User: The target is MfnL, a protein from Streptomyces, or possibly one domain of it. The binder is a nanobody.

Target sequence: MGPGTLTPTESTLAAIWEDILNVRPVDRGRNFFEAGGDSLLATKAVLQIRRTWSVDLTVRTIIDQPVLKDLAAHIDRMTRTEPTPPPPAA

Starting nanobody: QVQLVESGGGLVQPGGSLRLSCAASGIISKINIIGWYRQAPGKQRELVARSIFGRYTNYADSVKGRFTISRDNDKSTVYLQMNSLKPEDTAVYYCNIQLLDEATDTVTVSWGQGTQVTVSS

In silico complex, binder last:
């Protein structure tokens, strides 16, 4: 990764956190709980993450990986284990 | 249901110290965030300090270096040590707990009834 460039997952996750936490900007080193997150806000984040990436992620996952870049990497690993979907049938 | 009872408030001179206690009734073994908030007359309730899962701590800028949150899990009690008190610290102080049930990813929130802290000459 180049300096100052967010990965696609990091960029999307940062936007989710910015909306939920009402803080901007969220950089790759931001800690969800140090930025004002709590357990209730974490449940909201989990719902958006599950909706966005279709992954089985829990509040415990955010507790264990609270830094944006680390959580984004975790999400990427979860999506990487899925087979590449076939192109839509035409 | 967890009940929270605050104590340790009172009248103190500027520069003085107080230690607030928040005793939790019931089991607080679930993953939790425990915090202190305060509300002065005519103002909104504001965060003072939070202990997040026993791993992270937040403080309001106005209290950093003067206030310390801590907990004693054996006594199910959370403390707020308040040093170098100023008249602007005058408020009702409330204890708050958020309990996470990992089996359901649900959160239960409980508030204490508050304890008055008055800083005046």
């Amino acid at each position: 990764m180049g300096p100052g460039t967010l990965t696609p997952t990091e960029s999307t996750l940062a936007a989710i956190w910015e909306d939920i936490l009402n803080v901007r900007p969220v950089d790759r080193g931001r800690n969800f709980f140090e930025a004002g997150g709590d357990s209730l806000l974490a449940t909201k984040a989990v719902l958006q993450i599950r909706r966005t990436w279709s992954v089985d992620l829990t509040v415990r996952t955010i507790i264990d990986q609270p830094v944006l870049k680390d959580l984004a990497a975790h999400i990427d690993r979860m999506t990487r284990t899925e087979p590449t979907p076939p192109p839509p049938a035409a | 249901q967890v009940q929270l009872v605050e104590s340790g408030g009172g009248l103190v001179q500027p520069g003085g110290s107080l230690r607030l206690s928040c005793a939790a009734s019931g089991i607080i073994s679930k993953i939790n965030i425990i915090g202190w908030y305060r509300q002065a007359p005519g103002k909104q309730r504001e965060l003072v300090a939070r202990s997040i899962f026993g791993r992270y701590t937040n403080y309001a800028d106005s209290v950093k270096g003067r206030f310390t949150i801590s907990r004693d899990n054996d006594k199910s009690t959370v403390y707020l040590q308040m040093n170098s008190l100023k008249p602007e610290d005058t408020a009702v102080y409330y204890c708050n707990i958020q309990l996470l049930d990992e089996a359901t990813d649900t959160v239960t929130v409980s508030w204490g009834q508050g304890t008055q802290v008055t800083v005046s000459s």

Where do they meet?

Model: The site spans helices and loops, with hydrophobic target residues such as Phe33, Val59 and Ile63 alongside polar Asp38, Ser39 and Arg60. Every structure and outcome here is computed rather than measured, with binding judged from modelled interfaces. Numbering is sequential along each chain, with no antibody scheme. Swapped residues always belong to the binder, and the residues they touch to the target.

User: The first candidate combines R50K, R55Y and V107I. Arg50 hydrogen-bonds to the Gly37 backbone, Arg55 grazes Asp64, and Val107 rests on Ser39 and Leu40. What happens?

Model: Predicted affinity is much lower. No reliable pose emerges, so the responsible swap is unknown.

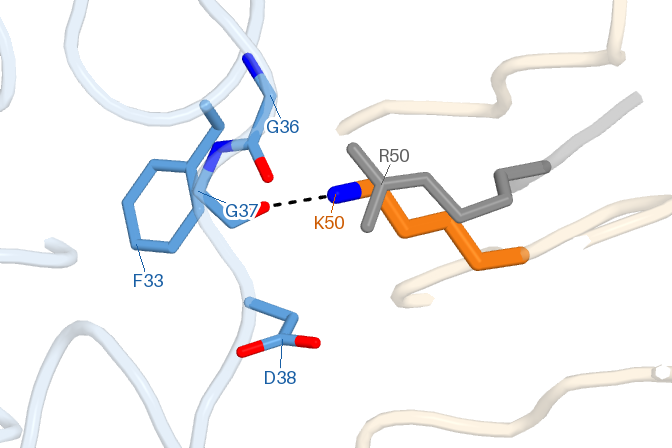
R50K near the target's Gly37 and Asp38, with the old side chain gray, the new one orange and target residues blue. Here and below, any dashes link polar atoms that lie close in one sampled model; the text follows the consensus of the predictions, so the two can differ.

User: What about I31Q, R50P and L100H? Ile31 lies against Arg60 and Ile63, Arg50 bonds to Gly37, and Leu100 touches Val59.

Model: The set is predicted to be deleterious, and the binder's placement is uncertain. Polar groups may suit those greasy contacts poorly, and proline could distort the strand.

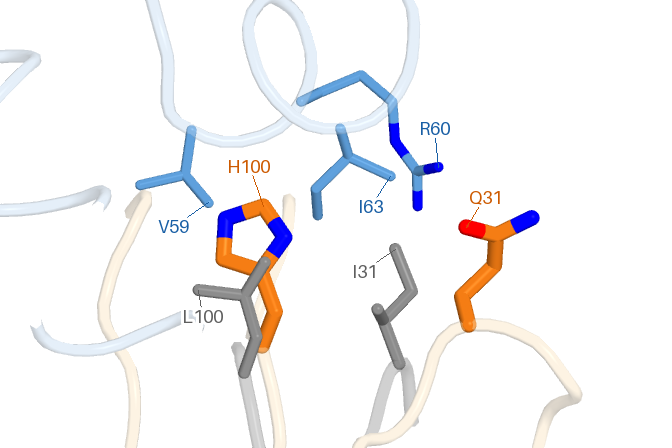
L100H and I31Q beside the target's Val59, Arg60 and Ile63.

User: And V107F alone, replacing the valine against Ser39 and Leu40?

Model: It is predicted to be neutral and is not kept. The ring meets Ser39 and Val59, and binder Gln98 bonds to Ser39. However, Gln98 leaves Asp38 and binder Arg50 releases Gly37, so gains and losses may cancel.

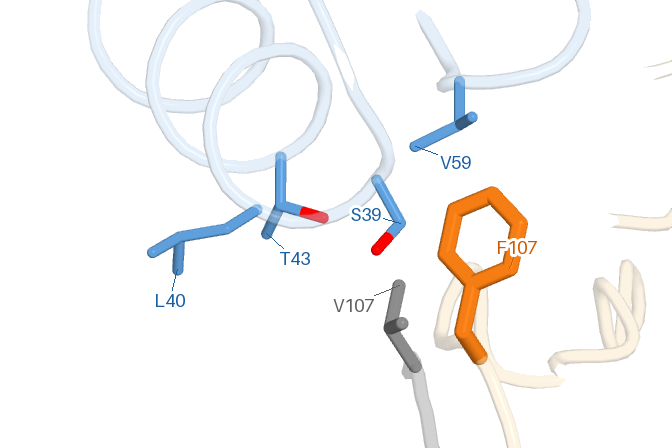
V107F with the target's Ser39, Leu40, Thr43 and Val59.

User: Next come R50N, Y56L and E102A. Arg50 bonds to Gly37, Tyr56 sits on Phe33, and Glu102 forms a salt bridge with Arg60.

Model: Predicted affinity is far lower, with no dependable pose. Losing a long hydrogen-bond donor, a ring or a charge pair could each contribute.

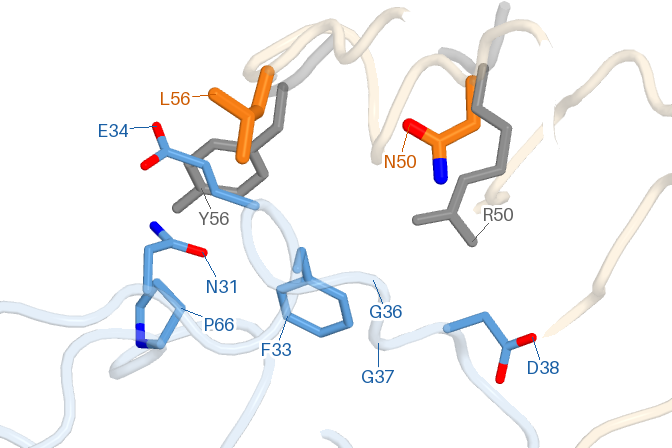
Y56L and R50N near the target's Phe33 and Gly37.

User: How do N58E, L100F and D101N fare? Asn58 brushes Phe33 and Glu34, Leu100 touches Val59, and Asp101 has no lasting contact.

Model: They are predicted to be strongly deleterious. Glutamate near the target's Glu34 might be repelled, though no trustworthy pose supports that.

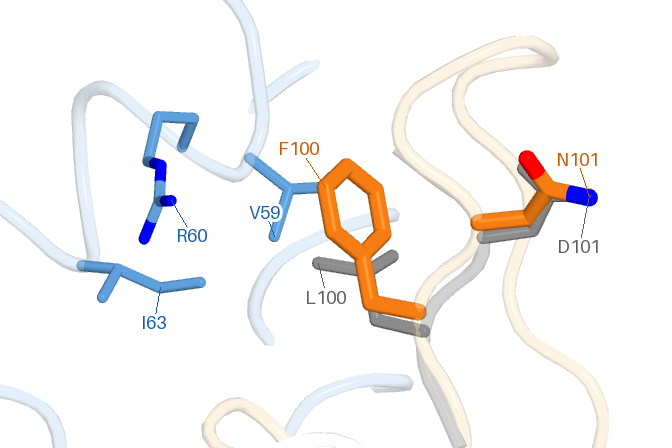
L100F and D101N with the target's Val59, Arg60 and Ile63.

User: What does Y56R do alone, given that Tyr56 leans on Phe33?

Model: Predicted affinity is much lower, and the binder has no settled position. A flexible, charged chain probably substitutes poorly for the ring's flat packing surface.

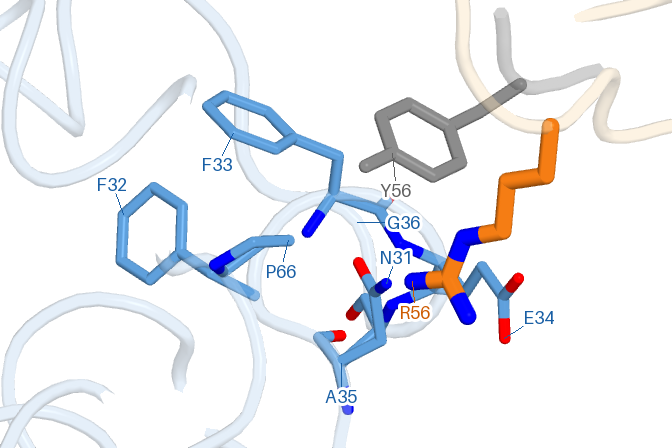
Y56R laid onto the earlier design's pose, near the target's Phe33, Glu34 and Pro66.

User: Consider I52V, R55S and L100V. Ile52 contacts Phe33, Arg55 skims Asp64, and Leu100 meets Val59.

Model: This candidate is predicted to be strongly deleterious and lacks a credible pose. Every swap shortens a side chain, possibly leaving gaps.

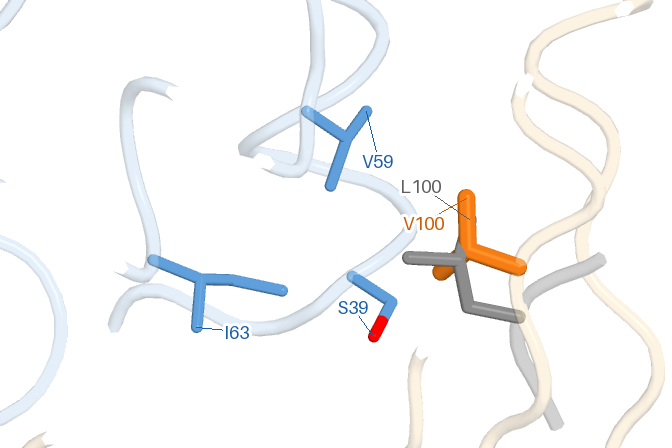
L100V with the target's Ser39, Val59 and Ile63.

User: And I52L, at that same contact with Phe33?

Model: Predicted affinity is essentially unchanged, so the starting design stays. Leucine also rests on Phe33, presumably offering an equivalent hydrophobic surface.

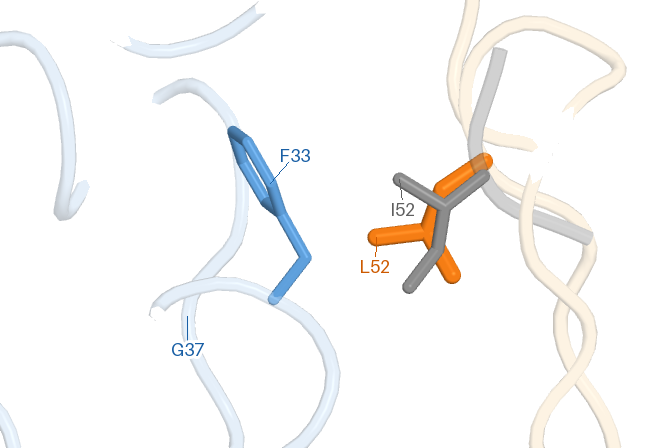
I52L beside the target's Phe33 and Gly37.

User: What about I31L, where isoleucine touches Arg60 and Ile63?

Model: Predicted affinity is higher, making this the best design so far, and Leu31 carries forward. It touches only Ile63, but binder Arg50 gains a salt bridge with Asp38 and Gln98 reaches Leu40. The different branching may let the nanobody seat better.

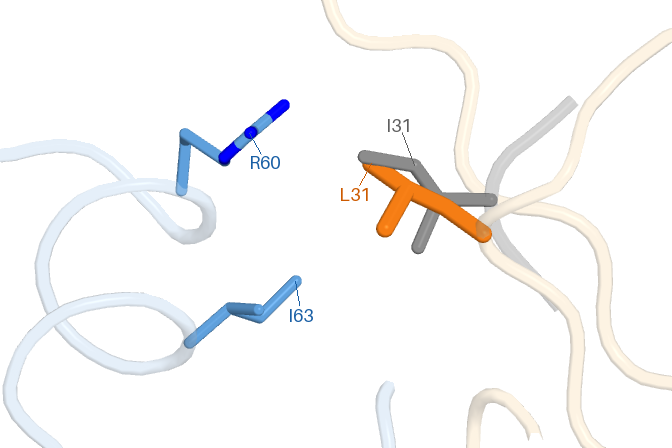
I31L beside the target's Arg60 and Ile63.

User: On that background come N58R, Q98A and D105W. Asn58 grazes Phe33, Glu34 and Gly36. Gln98 bonds to Asp38 and Ser39 and touches Leu40. Asp105 lies against Thr58 and Val59, bonding to the latter's backbone.

Model: The combination is predicted to be strongly deleterious, leaving no reliable pose. Removing the hydrogen bonds of Gln98 and Asp105 is a plausible cause.

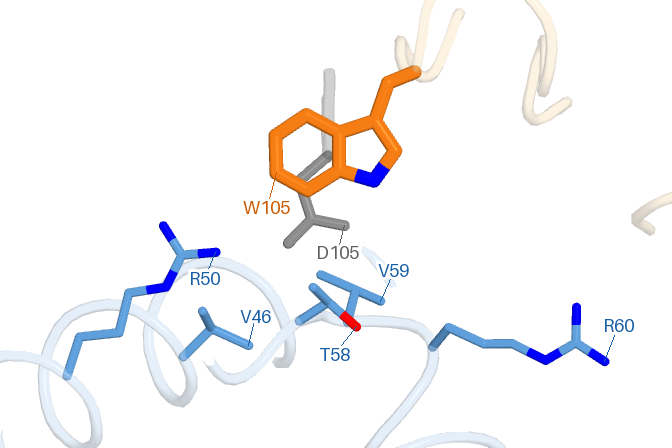
D105W laid onto the earlier design's pose, near the target's Arg50, Thr58 and Val59.

User: What of R50Q, N58W and L100F? Arg50 now bonds to Gly36 and Gly37 and pairs with Asp38, Asn58 makes glancing contacts, and Leu100 touches Val59.

Model: Predicted affinity is far lower, and the pose is unresolved. Glutamine cannot form the salt bridge, and the added rings may crowd the interface.

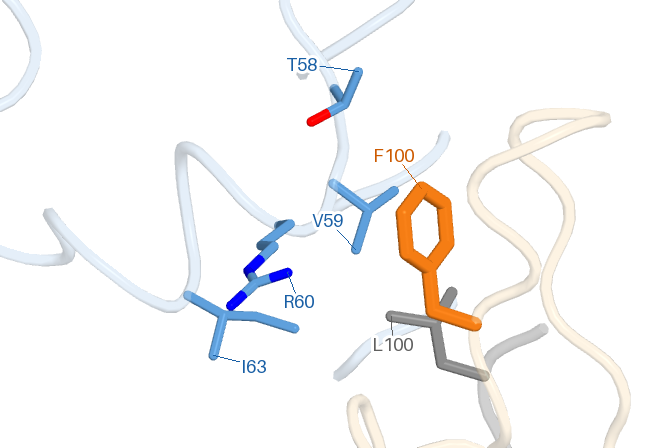
L100F with the target's Thr58, Val59, Arg60 and Ile63.

User: And L100E, E102I and V107P? Leu100 meets Val59, Glu102 pairs with Arg60, and Val107 touches Ser39 and Leu40.

Model: They are predicted to be highly deleterious, with no convincing pose. Putting charge at a hydrophobic contact while removing it from a salt bridge probably mismatches both, and proline may bend CDR3.

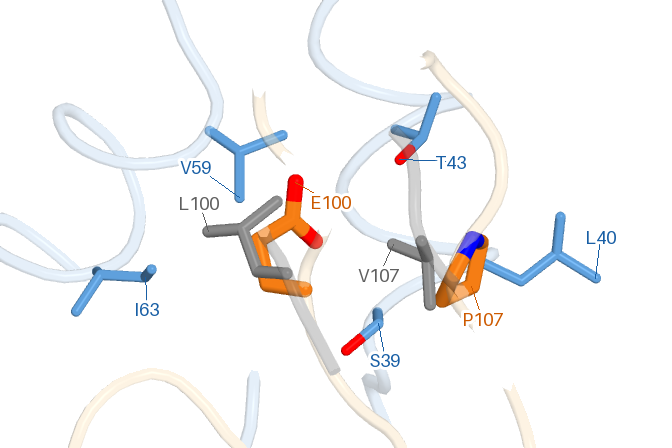
V107P and L100E near the target's Ser39, Leu40 and Val59.

User: Next are Y56K, E102D and D105M. Tyr56 contacts Phe33 and Glu34, Glu102 pairs with Arg60, and Asp105 holds the Val59 backbone.

Model: Predicted affinity is much lower, and placement is again unclear. Lysine may repeat arginine's problem at position 56, though the shortened acid or the lost Asp105 bond could also matter.

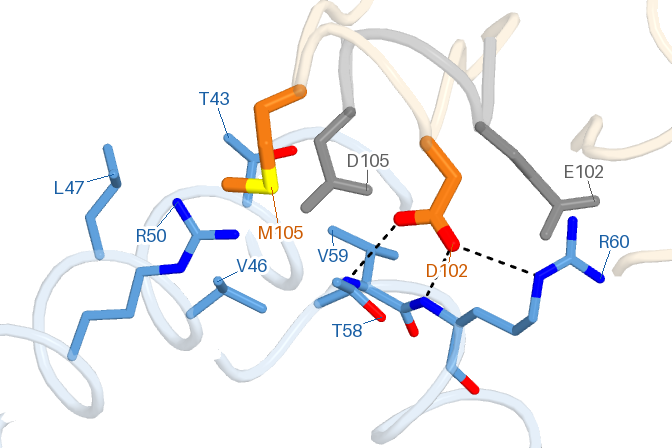
D105M and E102D near the target's Arg50, Val59 and Arg60.

User: What about I52F, N58R and V107W? Ile52 sits on Phe33, Asn58 brushes Phe33, Glu34 and Gly36, and Val107 touches Ser39 and Leu40.

Model: Predicted affinity is much higher, and all three carry forward in the best design so far. Phe52 stays on Phe33, while Arg58 bonds to the backbones of Phe33 and Gly37 and lies against Gly36. Trp107 covers Ser39, Val59 and Ile63, hydrogen-bonding to Thr43 and the Ser39 backbone. Meanwhile, binder Arg50 gives up Gly36 and Asp38, and Tyr56 trades Phe33 for Pro66.

Arginine's reach and tryptophan's broad ring, which has a donor that phenylalanine lacks, plausibly help. No single swap can be credited, and N58R also appeared in a candidate that fared badly.

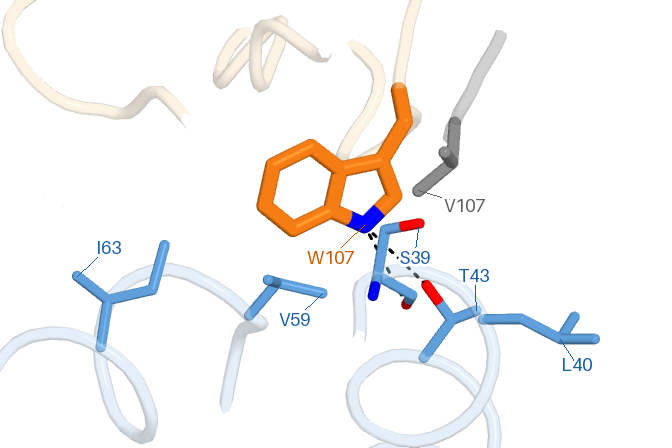
V107W with the target's Ser39, Thr43, Val59 and Ile63.

User: From there, what does F52P do to the ring resting on Phe33?

Model: It is predicted to be deleterious. Proline still touches Phe33, but binder Ile33 loses Ser39 and Tyr56 loses Pro66, despite gains elsewhere. A small, rigid residue may reshape CDR2.

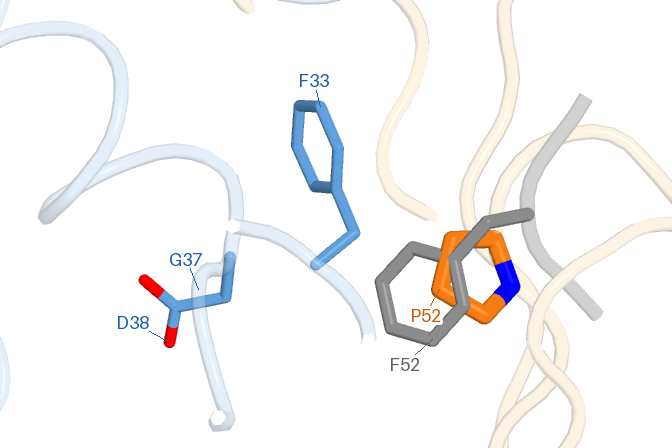
F52P beside the target's Phe33, Gly37 and Asp38.

User: And L31N, with Leu31 now against both Arg60 and Ile63?

Model: Predicted affinity is lower. Asparagine hydrogen-bonds to Arg60 but leaves Ile63, suggesting that hydrophobic packing is worth more here.

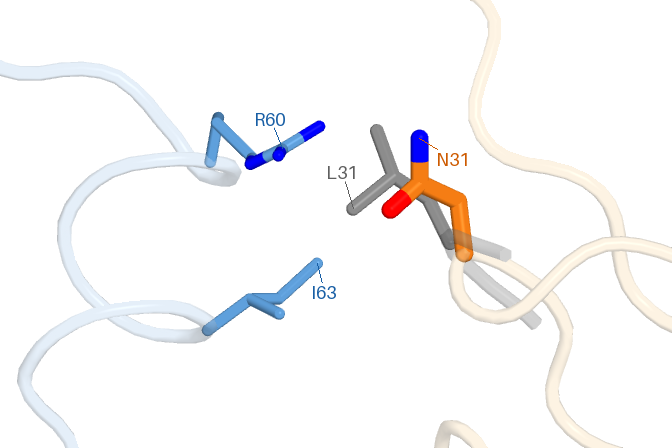
L31N beside the target's Arg60 and Ile63.

User: How about R58N, T106E and W107V? Arg58 grips the Phe33 and Gly37 backbones, Thr106 has no stable contact, and Trp107 spans Ser39, Thr43, Val59 and Ile63.

Model: Predicted affinity is far lower. Asn58 merely grazes Phe33 and Glu34, Val107 returns to Ser39 and Leu40, and Glu106 finds no steady partner. Since Phe52 remains, Arg58, Trp107 or both probably drive the earlier gain, though Glu106 clouds the comparison.

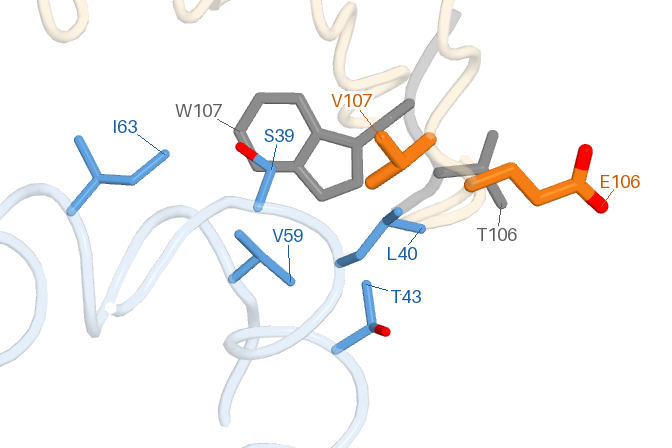
W107V and T106E with the target's Ser39, Leu40, Thr43 and Val59.

User: What about Y56I, D105V and W107N? Tyr56 touches Asn31, Glu34 and Pro66. Asp105 pairs with the target's Arg50 and bonds to Val59, and Trp107 stretches from Ser39 to Ile63.

Model: This set is predicted to be strongly deleterious and yields no firm pose. It strips away aromatic surface and a salt bridge together, and either loss could matter.

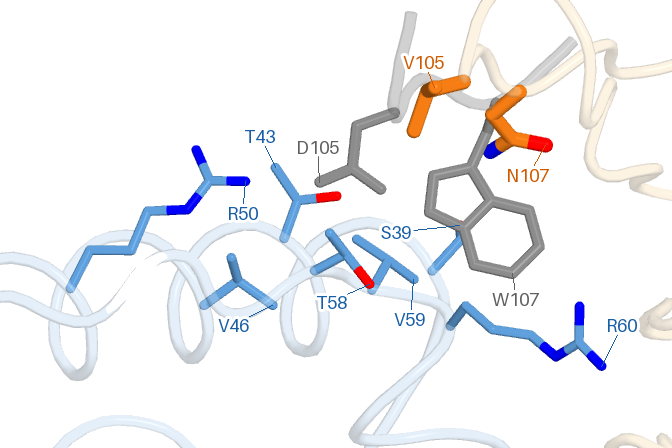
D105V and W107N laid onto the earlier design's pose, near the target's Thr43, Arg50 and Val59.

User: And F52T, Y56F and Q98V? Phe52 rests on Phe33, Tyr56 meets Asn31, Glu34 and Pro66, and Gln98 bonds to Ser39.

Model: Predicted affinity is much lower, without a reliable pose. Reduced packing on Phe33 or lost polar groups may explain it, but the swaps cannot be separated.

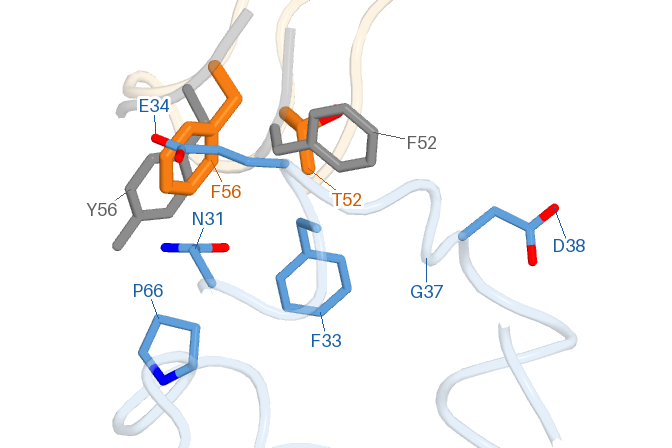
Y56F and F52T near the target's Phe33, Glu34 and Pro66.

User: Which design comes out best overall?

Model: The one carrying I31L, I52F, N58R and V107W. Its predicted affinity is much higher than the starting design's, although confidence in its interface is only moderate.

Final sequence: QVQLVESGGGLVQPGGSLRLSCAASGIISKLNIIGWYRQAPGKQRELVARSFFGRYTRYADSVKGRFTISRDNDKSTVYLQMNSLKPEDTAVYYCNIQLLDEATDTWTVSWGQGTQVTVSS

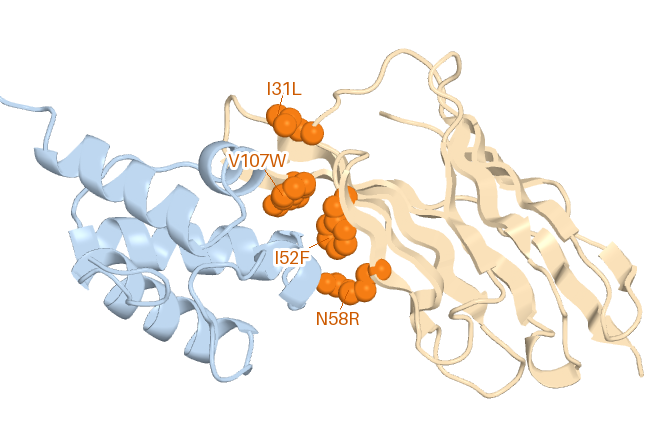
The final complex, with the target pale blue, the binder pale orange and side chains that differ from the start as orange spheres.

User: So what does this target want from a binder?

Model: The predictions favor hydrophobic cover for the target's Phe33, Val59 and Ile63, supplied by binder Leu31, Phe52, Phe53, Leu100 and Trp107. They also favor long arginine at binder position 58, reaching exposed target backbone, together with tryptophan at 107, bonding to Ser39 and Thr43.

Binder Tyr56 seems worth keeping, as do Gln98 for Ser39 and the acids Glu102 and Asp105, which face the target's Arg60 and Arg50. Support for those last three comes only from contacts and combined swaps. The predictions argue against asparagine at binder position 31, proline at 52, arginine at 56, and shrinking 58 and 107 together.